Interviewer: How does a nanobody grip a site where greasy leucine and methionine side chains lie among glutamates and glutamines, which need water or polar partners? The target is a DUF469 domain-containing protein from Gammaproteobacteria.

Its sequence is: MISNNNLDSIGGMEFATFKLKEGVTEAKLVELSTQLEAEFLSQQEELALHFLVRGADGVYANVAIASSQEKAEEYCQQWLSNRVALEYLELLEQETVNMTFWTRIS

The starting nanobody is: EVQLVESGGGLVKPGGSLRLSCAASGFDFDKYPMAWFRQAPGKEREFVSAIGRDDRTAYARSVKGRFTISRDNAKNSLYLQMNSLRAEDTAVYYCAASKRGSSLRIYLGAEYWGQGTLVTVSS

Co-folded model of the target and the binder:
Amino acid sequence: MISNNNLDSIGGMEFATFKLKEGVTEAKLVELSTQLEAEFLSQQEELALHFLVRGADGVYANVAIASSQEKAEEYCQQWLSNRVALEYLELLEQETVNMTFWTRIS
Amino acid sequence: EVQLVESGGGLVKPGGSLRLSCAASGFDFDKYPMAWFRQAPGKEREFVSAIGRDDRTAYARSVKGRFTISRDNAKNSLYLQMNSLRAEDTAVYYCAASKRGSSLRIYLGAEYWGQGTLVTVSS
């Protein structure tokens, strides 16, 4: 593993794949994700990293790295209490969302 | 067969309180997240509150601090205590459940819905 960060802050991961609703652009998704990071995710003290990735066939993933799997799950649940997070969720084709949570083992 | 039946709706004055109940059957109640949604006339259904299988709760910003979600696993019942009610809280309130994971998943698409109970806040 290669890291320039404190490894104690990298213990768990949320990995959620999805497609966007028809007519929703990648630019809009990135816009809301940036706003969410600034207004909400930055306040989650044990959240080390958050980013979006693009895959094949219109699939995207939201990636969040936290101090533990439990913290990643806790932070994900807190989305329901944030207006920007709810706007972000409205961009997603709901039937395509697959959320998984992981513990770092190395 | 999963069934969700809401009750406790009614007419209440602004500033008043009301407690909604949702009787659930047909699934292992304590193993799955549940939520409340509401729909005002002419508006889309909106999220109100959720409770996960670990009893962690979430609230829409518009109701946080005024509403409390809870459940009684022995009675297979979900509750919503609504305090400091406002005219904008007028809506049909729906109980929702999903066998498919977290309370965030239920927000994205609940599999089971009740028929709703009407709450009217009017002077």

Designer: The structures and binding effects here are all computed, and would need confirming by experiment. Numbering runs sequentially along each chain, not by an antibody scheme. Initially, the binder's CDR3 loop covers target helix and strand residues, while CDR2 and framework Phe47 meet the helix bearing target Gln77 and Leu80.

Interviewer: The first trial is S102L, in CDR3, where Ser102 only grazes target Met99. Does it improve binding over the starting design?

Designer: No, predicted binding declines. The variant has no reliable placement on the target, so contacts cannot explain why.

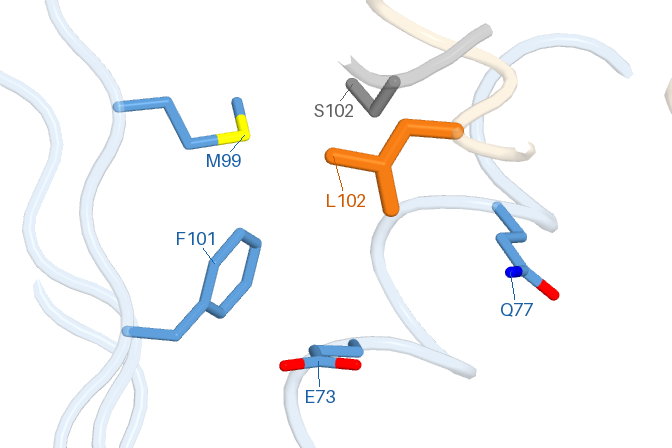
S102L near target Glu73, Gln77, Met99 and Phe101, with the old side chain gray, the new one orange and target residues blue. These views use one predicted model apiece and draw its polar contacts as dashes; the description keeps to bonds found in a majority of the models.

Interviewer: G109Q changes a CDR3 glycine that brushes target Gln94. Is it worth it?

Designer: Probably not; binding is predicted to fall, and the pose is uncertain. Glycine may permit a backbone shape that other residues resist.

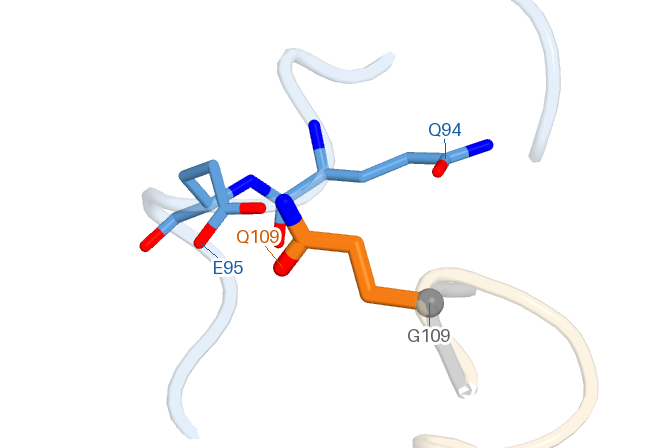
G109Q laid onto the earlier pose, near target Gln94 and Glu95.

Interviewer: L108Y/G109S changes that glycine and its neighbor Leu108, which rests against target Leu89 and Val97 and makes a backbone hydrogen bond to Gln94. Suppose I claim it binds better. Do you agree?

Designer: I disagree; it is predicted to bind worse. No dependable pose emerges, and either mutation could be responsible.

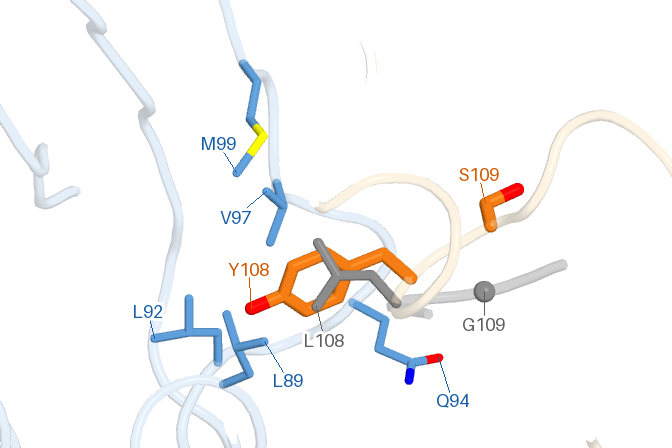
L108Y/G109S near target Leu89, Gln94 and Val97.

Interviewer: L104Y replaces a CDR3 leucine nestled among target Cys76, Leu80, Leu89 and Met99. Does it outperform the running best?

Designer: It underperforms in the prediction, with no settled position. A rigid ring with a polar tip may fit poorly among those nonpolar side chains.

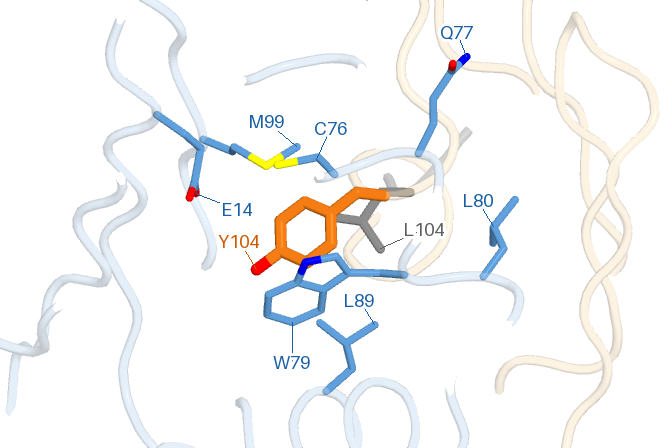
L104Y among target Cys76, Trp79, Leu80, Leu89 and Met99.

Interviewer: Y59S/L104F/L108S changes both of those binder leucines, plus CDR2 Tyr59, which has a backbone hydrogen bond to target Ser81. Does it compromise binding?

Designer: Yes, computed binding suffers, and the arrangement is unresolved. Crowding at 104 or lost nonpolar surface at 108 is plausible, but the three effects cannot be separated.

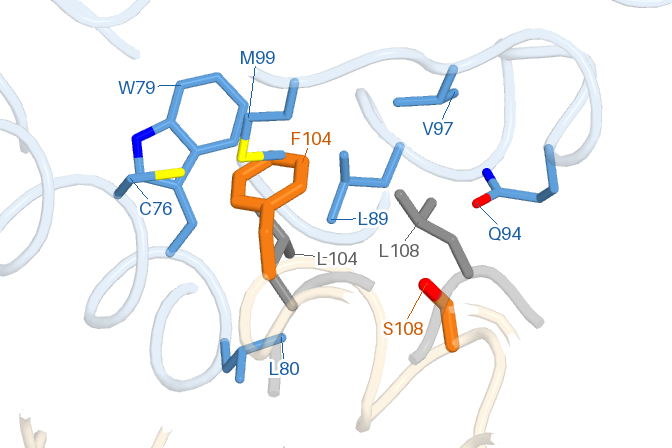
L104F/L108S near target Leu80, Leu89, Val97 and Met99.

Interviewer: CDR3 Tyr107 lies against target Leu80, Leu86 and Leu89 and hydrogen-bonds to Glu90. Does Y107M undermine that?

Designer: Yes, predicted binding weakens, leaving no trustworthy pose. Flexible methionine may cover those leucines less well than a broad ring.

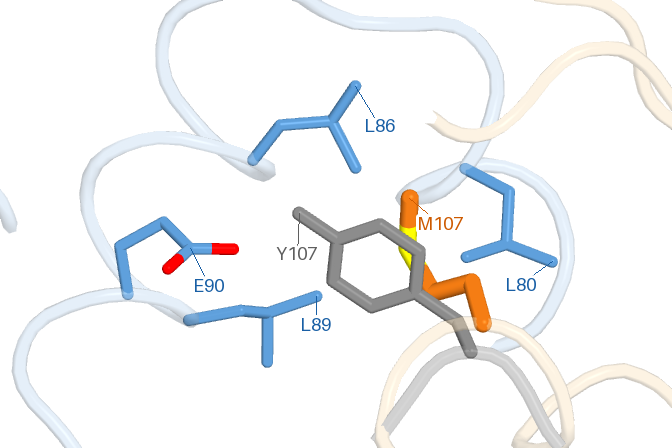
Y107M laid onto the earlier pose, beside target Leu80, Leu86, Leu89 and Glu90.

Interviewer: In CDR2, Arg56 forms a salt bridge with target Glu70, touches Glu74 and makes a backbone hydrogen bond to Gln77. Binder Ala58 touches target Leu80. Does R56N/A58W improve binding?

Designer: No, it is expected to decline, and the binder's placement is unclear. Tryptophan could be too large there, though this trial does not isolate it.

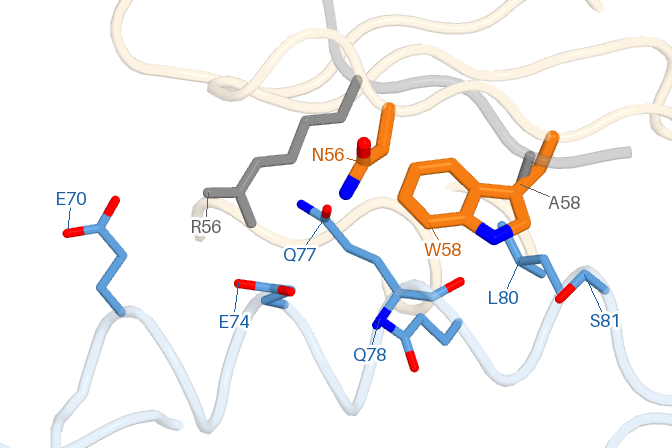
R56N/A58W near target Glu70, Glu74, Gln77 and Leu80.

Interviewer: CDR3 Arg105 leans on target Met99. Is R105Y worth making?

Designer: Probably, yes. A gain is predicted, and this becomes the running best. Tyr105 contacts target Val97 and Met99 and hydrogen-bonds to the Met99 backbone, suggesting that tyrosine suits both the nonpolar side chains and the polar backbone there. Elsewhere, binder Leu104 reaches target Trp79. A like-charge pairing of binder Arg61 with target Arg83 disappears, while another appears between binder Asp54 and target Glu73.

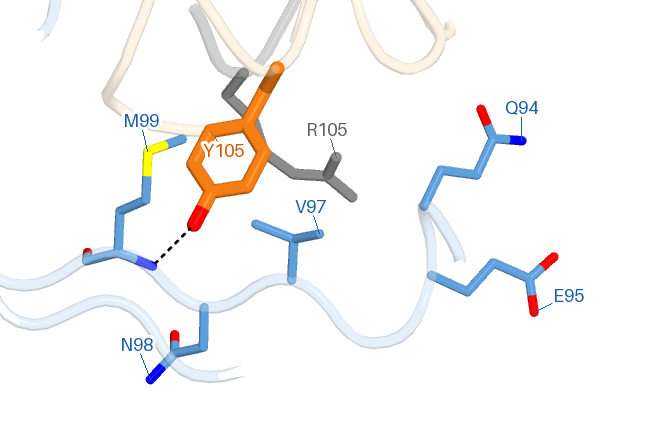
R105Y beside target Val97, Asn98 and Met99.

Interviewer: CDR3 Ser103 now only skims target Gln77 and Leu80. Would you agree that S103L makes a better binder?

Designer: No, it is modelled as worse. Leu103 presses against target Gln77, and binder Asp54 no longer sits close to target Glu73. Neither obviously explains the loss, though leucine cannot offer glutamine a side-chain hydrogen bond.

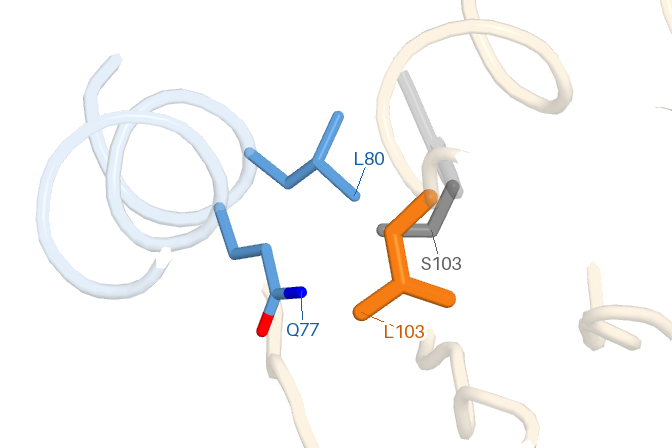
S103L beside target Gln77 and Leu80.

Interviewer: G52E/Y105L alters CDR2 Gly52, which scarcely meets target Gln77, and the tyrosine on target Val97 and Met99. Is it fair to say it outperforms the running best?

Designer: No, it is predicted to underperform badly, without a credible pose. Losing the tyrosine or adding a charge near target Gln77 could each be costly.

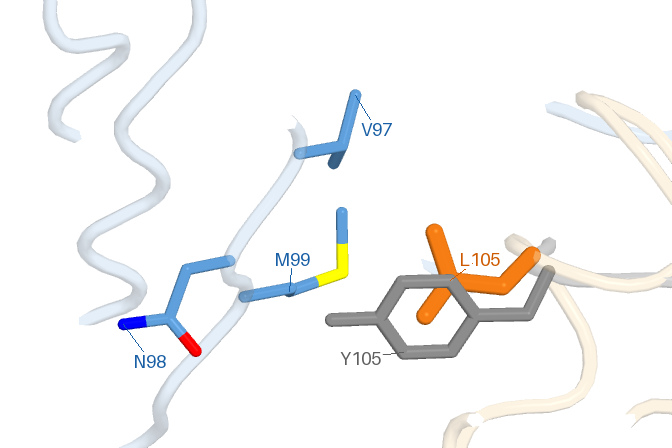
Y105L near target Val97, Asn98 and Met99.

Interviewer: G52N/L104V changes the same glycine and binder Leu104, now touching target Cys76, Gln77, Trp79, Leu80, Leu89 and Met99. Does it compromise binding?

Designer: No, it is a large predicted improvement, and both mutations join R105Y in the running best. Asn52 contacts and hydrogen-bonds to target Gln77, and binder Ser103 regains a hydrogen bond to that glutamine. Val104 keeps target Cys76, Leu80, Leu89 and Met99. The smaller valine may let the loop settle while asparagine supplies a polar partner, but the credit belongs to the pair.

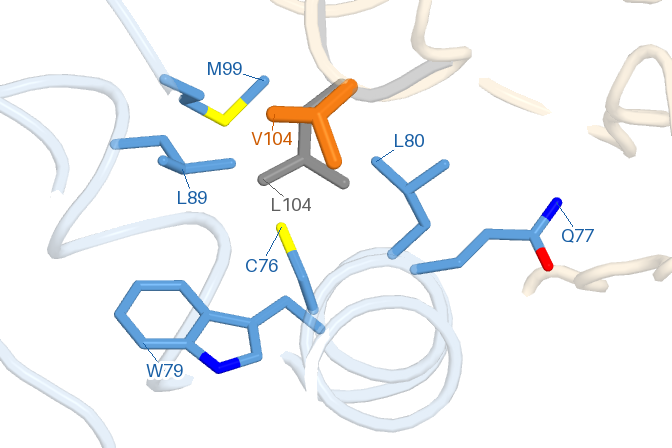
L104V among target Cys76, Gln77, Trp79, Leu80, Leu89 and Met99.

Interviewer: Consider R56D/G101R/S102L. Binder Arg56 now forms its salt bridge with target Glu74 and keeps its backbone bond to Gln77. In CDR3, Gly101 has no steady contact and Ser102 grazes target Met99. Does this undermine the running best?

Designer: No, it builds on it in the prediction, and all three are carried forward. Arg101 forms a salt bridge with target Glu73, Leu102 lies against target Met99 and Phe101, and Asp56 keeps the backbone bond. Binder Asn52 loses its hydrogen bond, and Val104 leaves target Cys76. S102L alone is unfavorable in the starting design, so its value may depend on its neighbors, or the other mutations may outweigh it.

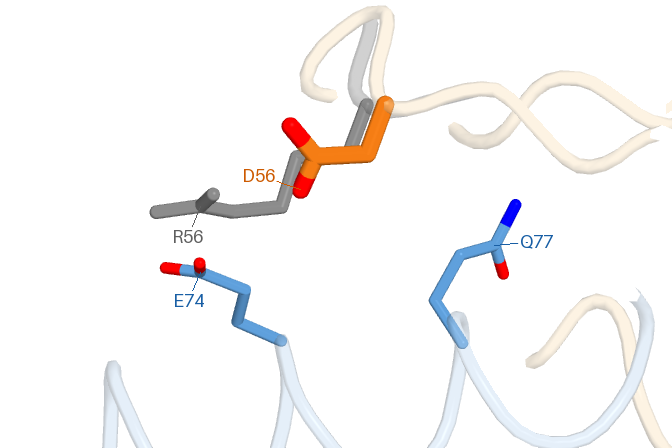
R56D beside target Glu74 and Gln77.

Interviewer: R101Y/S103N replaces the arginine paired with target Glu73 and the serine bonded to target Gln77. Does binding improve?

Designer: No, predicted binding declines sharply. Tyr101 finds no stable partner. Asn103 hydrogen-bonds to target Gln77 and touches Leu80, but binder Asp56 loses its backbone bond and Val104 leaves target Leu80. The missing salt bridge and a shifted loop may both matter.

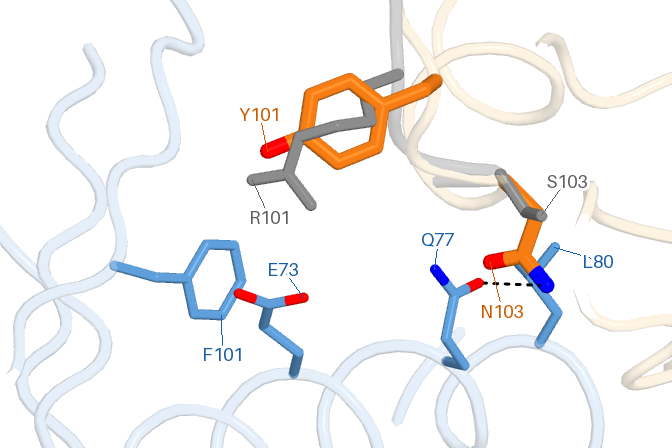
R101Y/S103N near target Glu73, Gln77, Leu80 and Phe101.

Interviewer: Binder Val104 touches target Leu80, Leu89 and Met99, while Tyr105 holds target Val97 and Met99. Is V104I/Y105W worthwhile?

Designer: Probably not; a steep fall is predicted. Ile104 gains target Cys76 but loses Leu89, and Trp105 keeps only target Met99, without the hydrogen bond. Binder Leu102 trades target Met99 for Glu73, and binder Asp56 loses its backbone bond. The combined bulk may displace the loop.

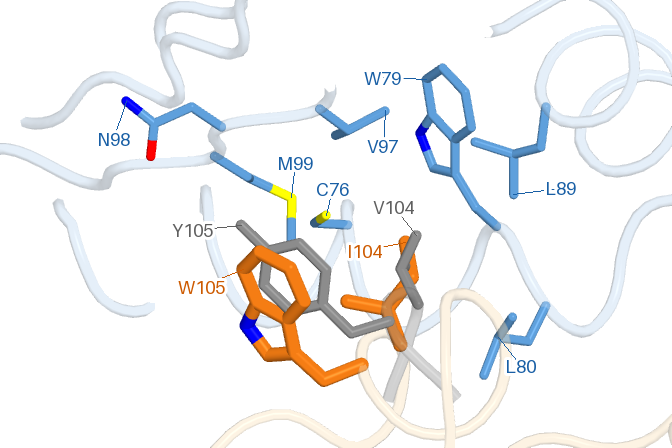
V104I/Y105W near target Cys76, Leu80, Leu89, Val97 and Met99.

Interviewer: S103L comes up in this background, where Ser103 hydrogen-bonds to target Gln77. Say I claim it binds better. Agree or disagree?

Designer: Disagree; computed binding is far worse. Leu103 touches target Gln77 and Leu80 and makes a backbone bond to Gln77. However, binder Asn52 and Asp56 lose their holds on that glutamine, and Arg101 loses its salt bridge. A larger residue here seems to disturb the surrounding polar contacts.

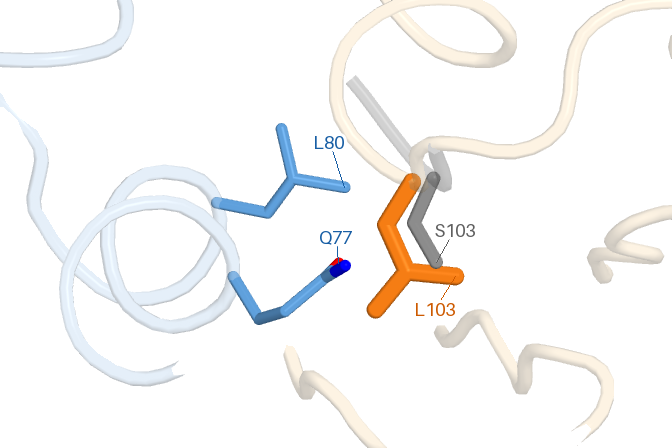
S103L with target Gln77 and Leu80.

Interviewer: Y107F removes the hydroxyl bonded to target Glu90 from the ring covering target Leu80, Leu86 and Leu89. Does it outperform the running best?

Designer: No, predicted performance is on a par, so Tyr107 stays. Phe107 still contacts those leucines and Glu90, suggesting that the ring matters more than the hydrogen bond.

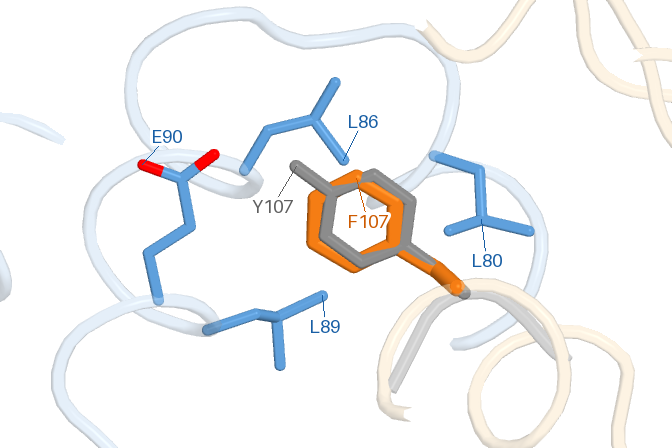
Y107F beside target Leu80, Leu86, Leu89 and Glu90.

Interviewer: A58R/Y105A/G109L changes the alanine on target Leu80, the tyrosine on target Val97 and Met99, and the glycine near target Gln94. Does it compromise binding?

Designer: Yes, severely in the prediction, with no clear docking position. It removes a ring and enlarges two small residues, and any of those changes could contribute.

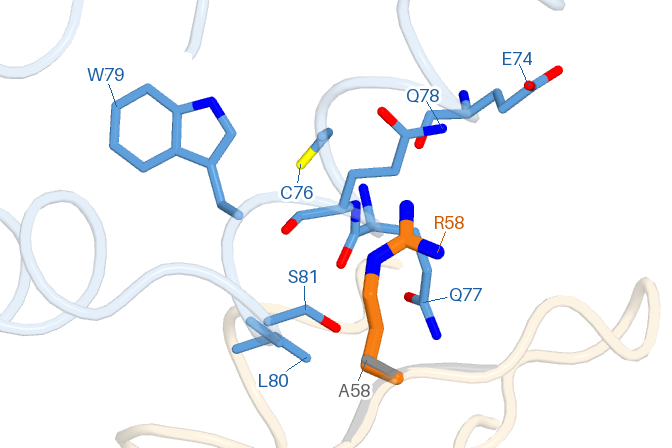
A58R laid onto the earlier pose, near target Gln77, Leu80 and Ser81.

Interviewer: Binder Asn52 rests on target Gln77, and Arg101 pairs with target Glu73. Does N52L/R101N undermine the running best?

Designer: Yes, modelled binding drops greatly. Leu52 still touches target Gln77, but Asn101 has no lasting contact. Binder Asp56 and Ser103 lose their bonds to that glutamine, and Ser103 replaces Val104 against target Leu80. Losing the charge pair is a plausible cause, though N52L may contribute.

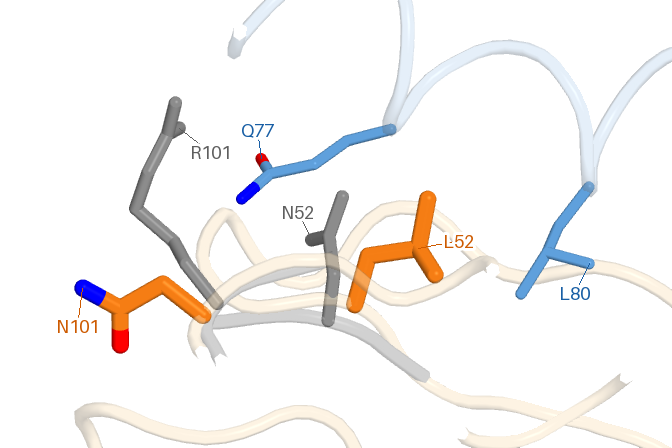
N52L/R101N near target Gln77 and Leu80, with the old binder laid onto the new pose.

Interviewer: Binder Leu108 sits against target Leu89 and Val97. Does L108Y alone improve binding?

Designer: No, a large decline is predicted, and no pose is convincing. Tyrosine may be too bulky or too polar for that spot.

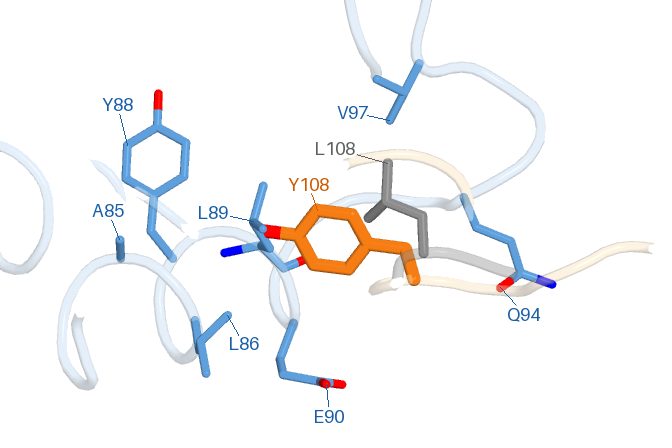
L108Y laid onto the earlier pose, near target Leu89, Gln94 and Val97.

Interviewer: Which design is best overall?

Designer: The one carrying G52N/R56D/G101R/S102L/L104V/R105Y. It is predicted to bind far better than the start, with a confidently modelled interface.

Its sequence is: EVQLVESGGGLVKPGGSLRLSCAASGFDFDKYPMAWFRQAPGKEREFVSAINRDDDTAYARSVKGRFTISRDNAKNSLYLQMNSLRAEDTAVYYCAASKRRLSVYIYLGAEYWGQGTLVTVSS

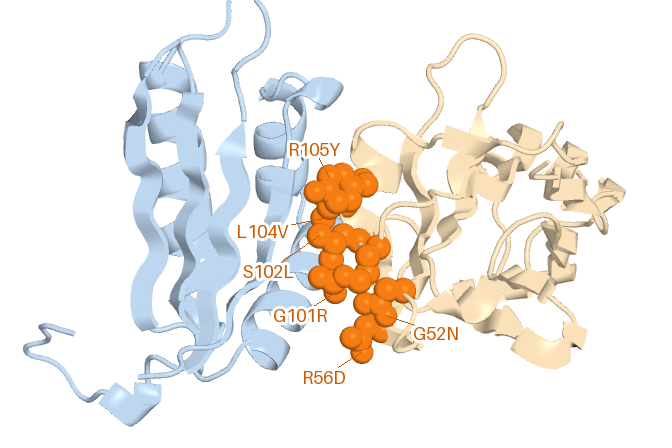
The final complex, with the target pale blue, the binder pale orange and side chains that differ from the start as orange spheres.

Interviewer: What does this target want from a binder?

Designer: The predictions favor a closely fitted nonpolar center with polar partners around it. In CDR3, that means compact Val104 against target Leu80, Leu89 and Met99, and Leu108 against target Leu89 and Val97. Position 105 favors tyrosine, which also bonds to the target backbone, while 107 accepts tyrosine or phenylalanine. Binder Phe47 and Ala58 help cover target Leu80.

Around that center, the favored design puts small, polar Ser103, Asn52 and a backbone bond from Asp56 at target Gln77. It sets positive Arg101 opposite target Glu73, and Leu102 on target Met99 and Phe101. The choices at 52, 56, 101, 102 and 104 are supported only in combination.

The predictions argue against enlarging binder position 103, putting aromatic rings at 104 or 108, or giving up the ring at 107. Replacing Gly109 is also unfavorable, as, less certainly, is adding bulk at 58. A new local contact is a poor trade when it dislodges its neighbors.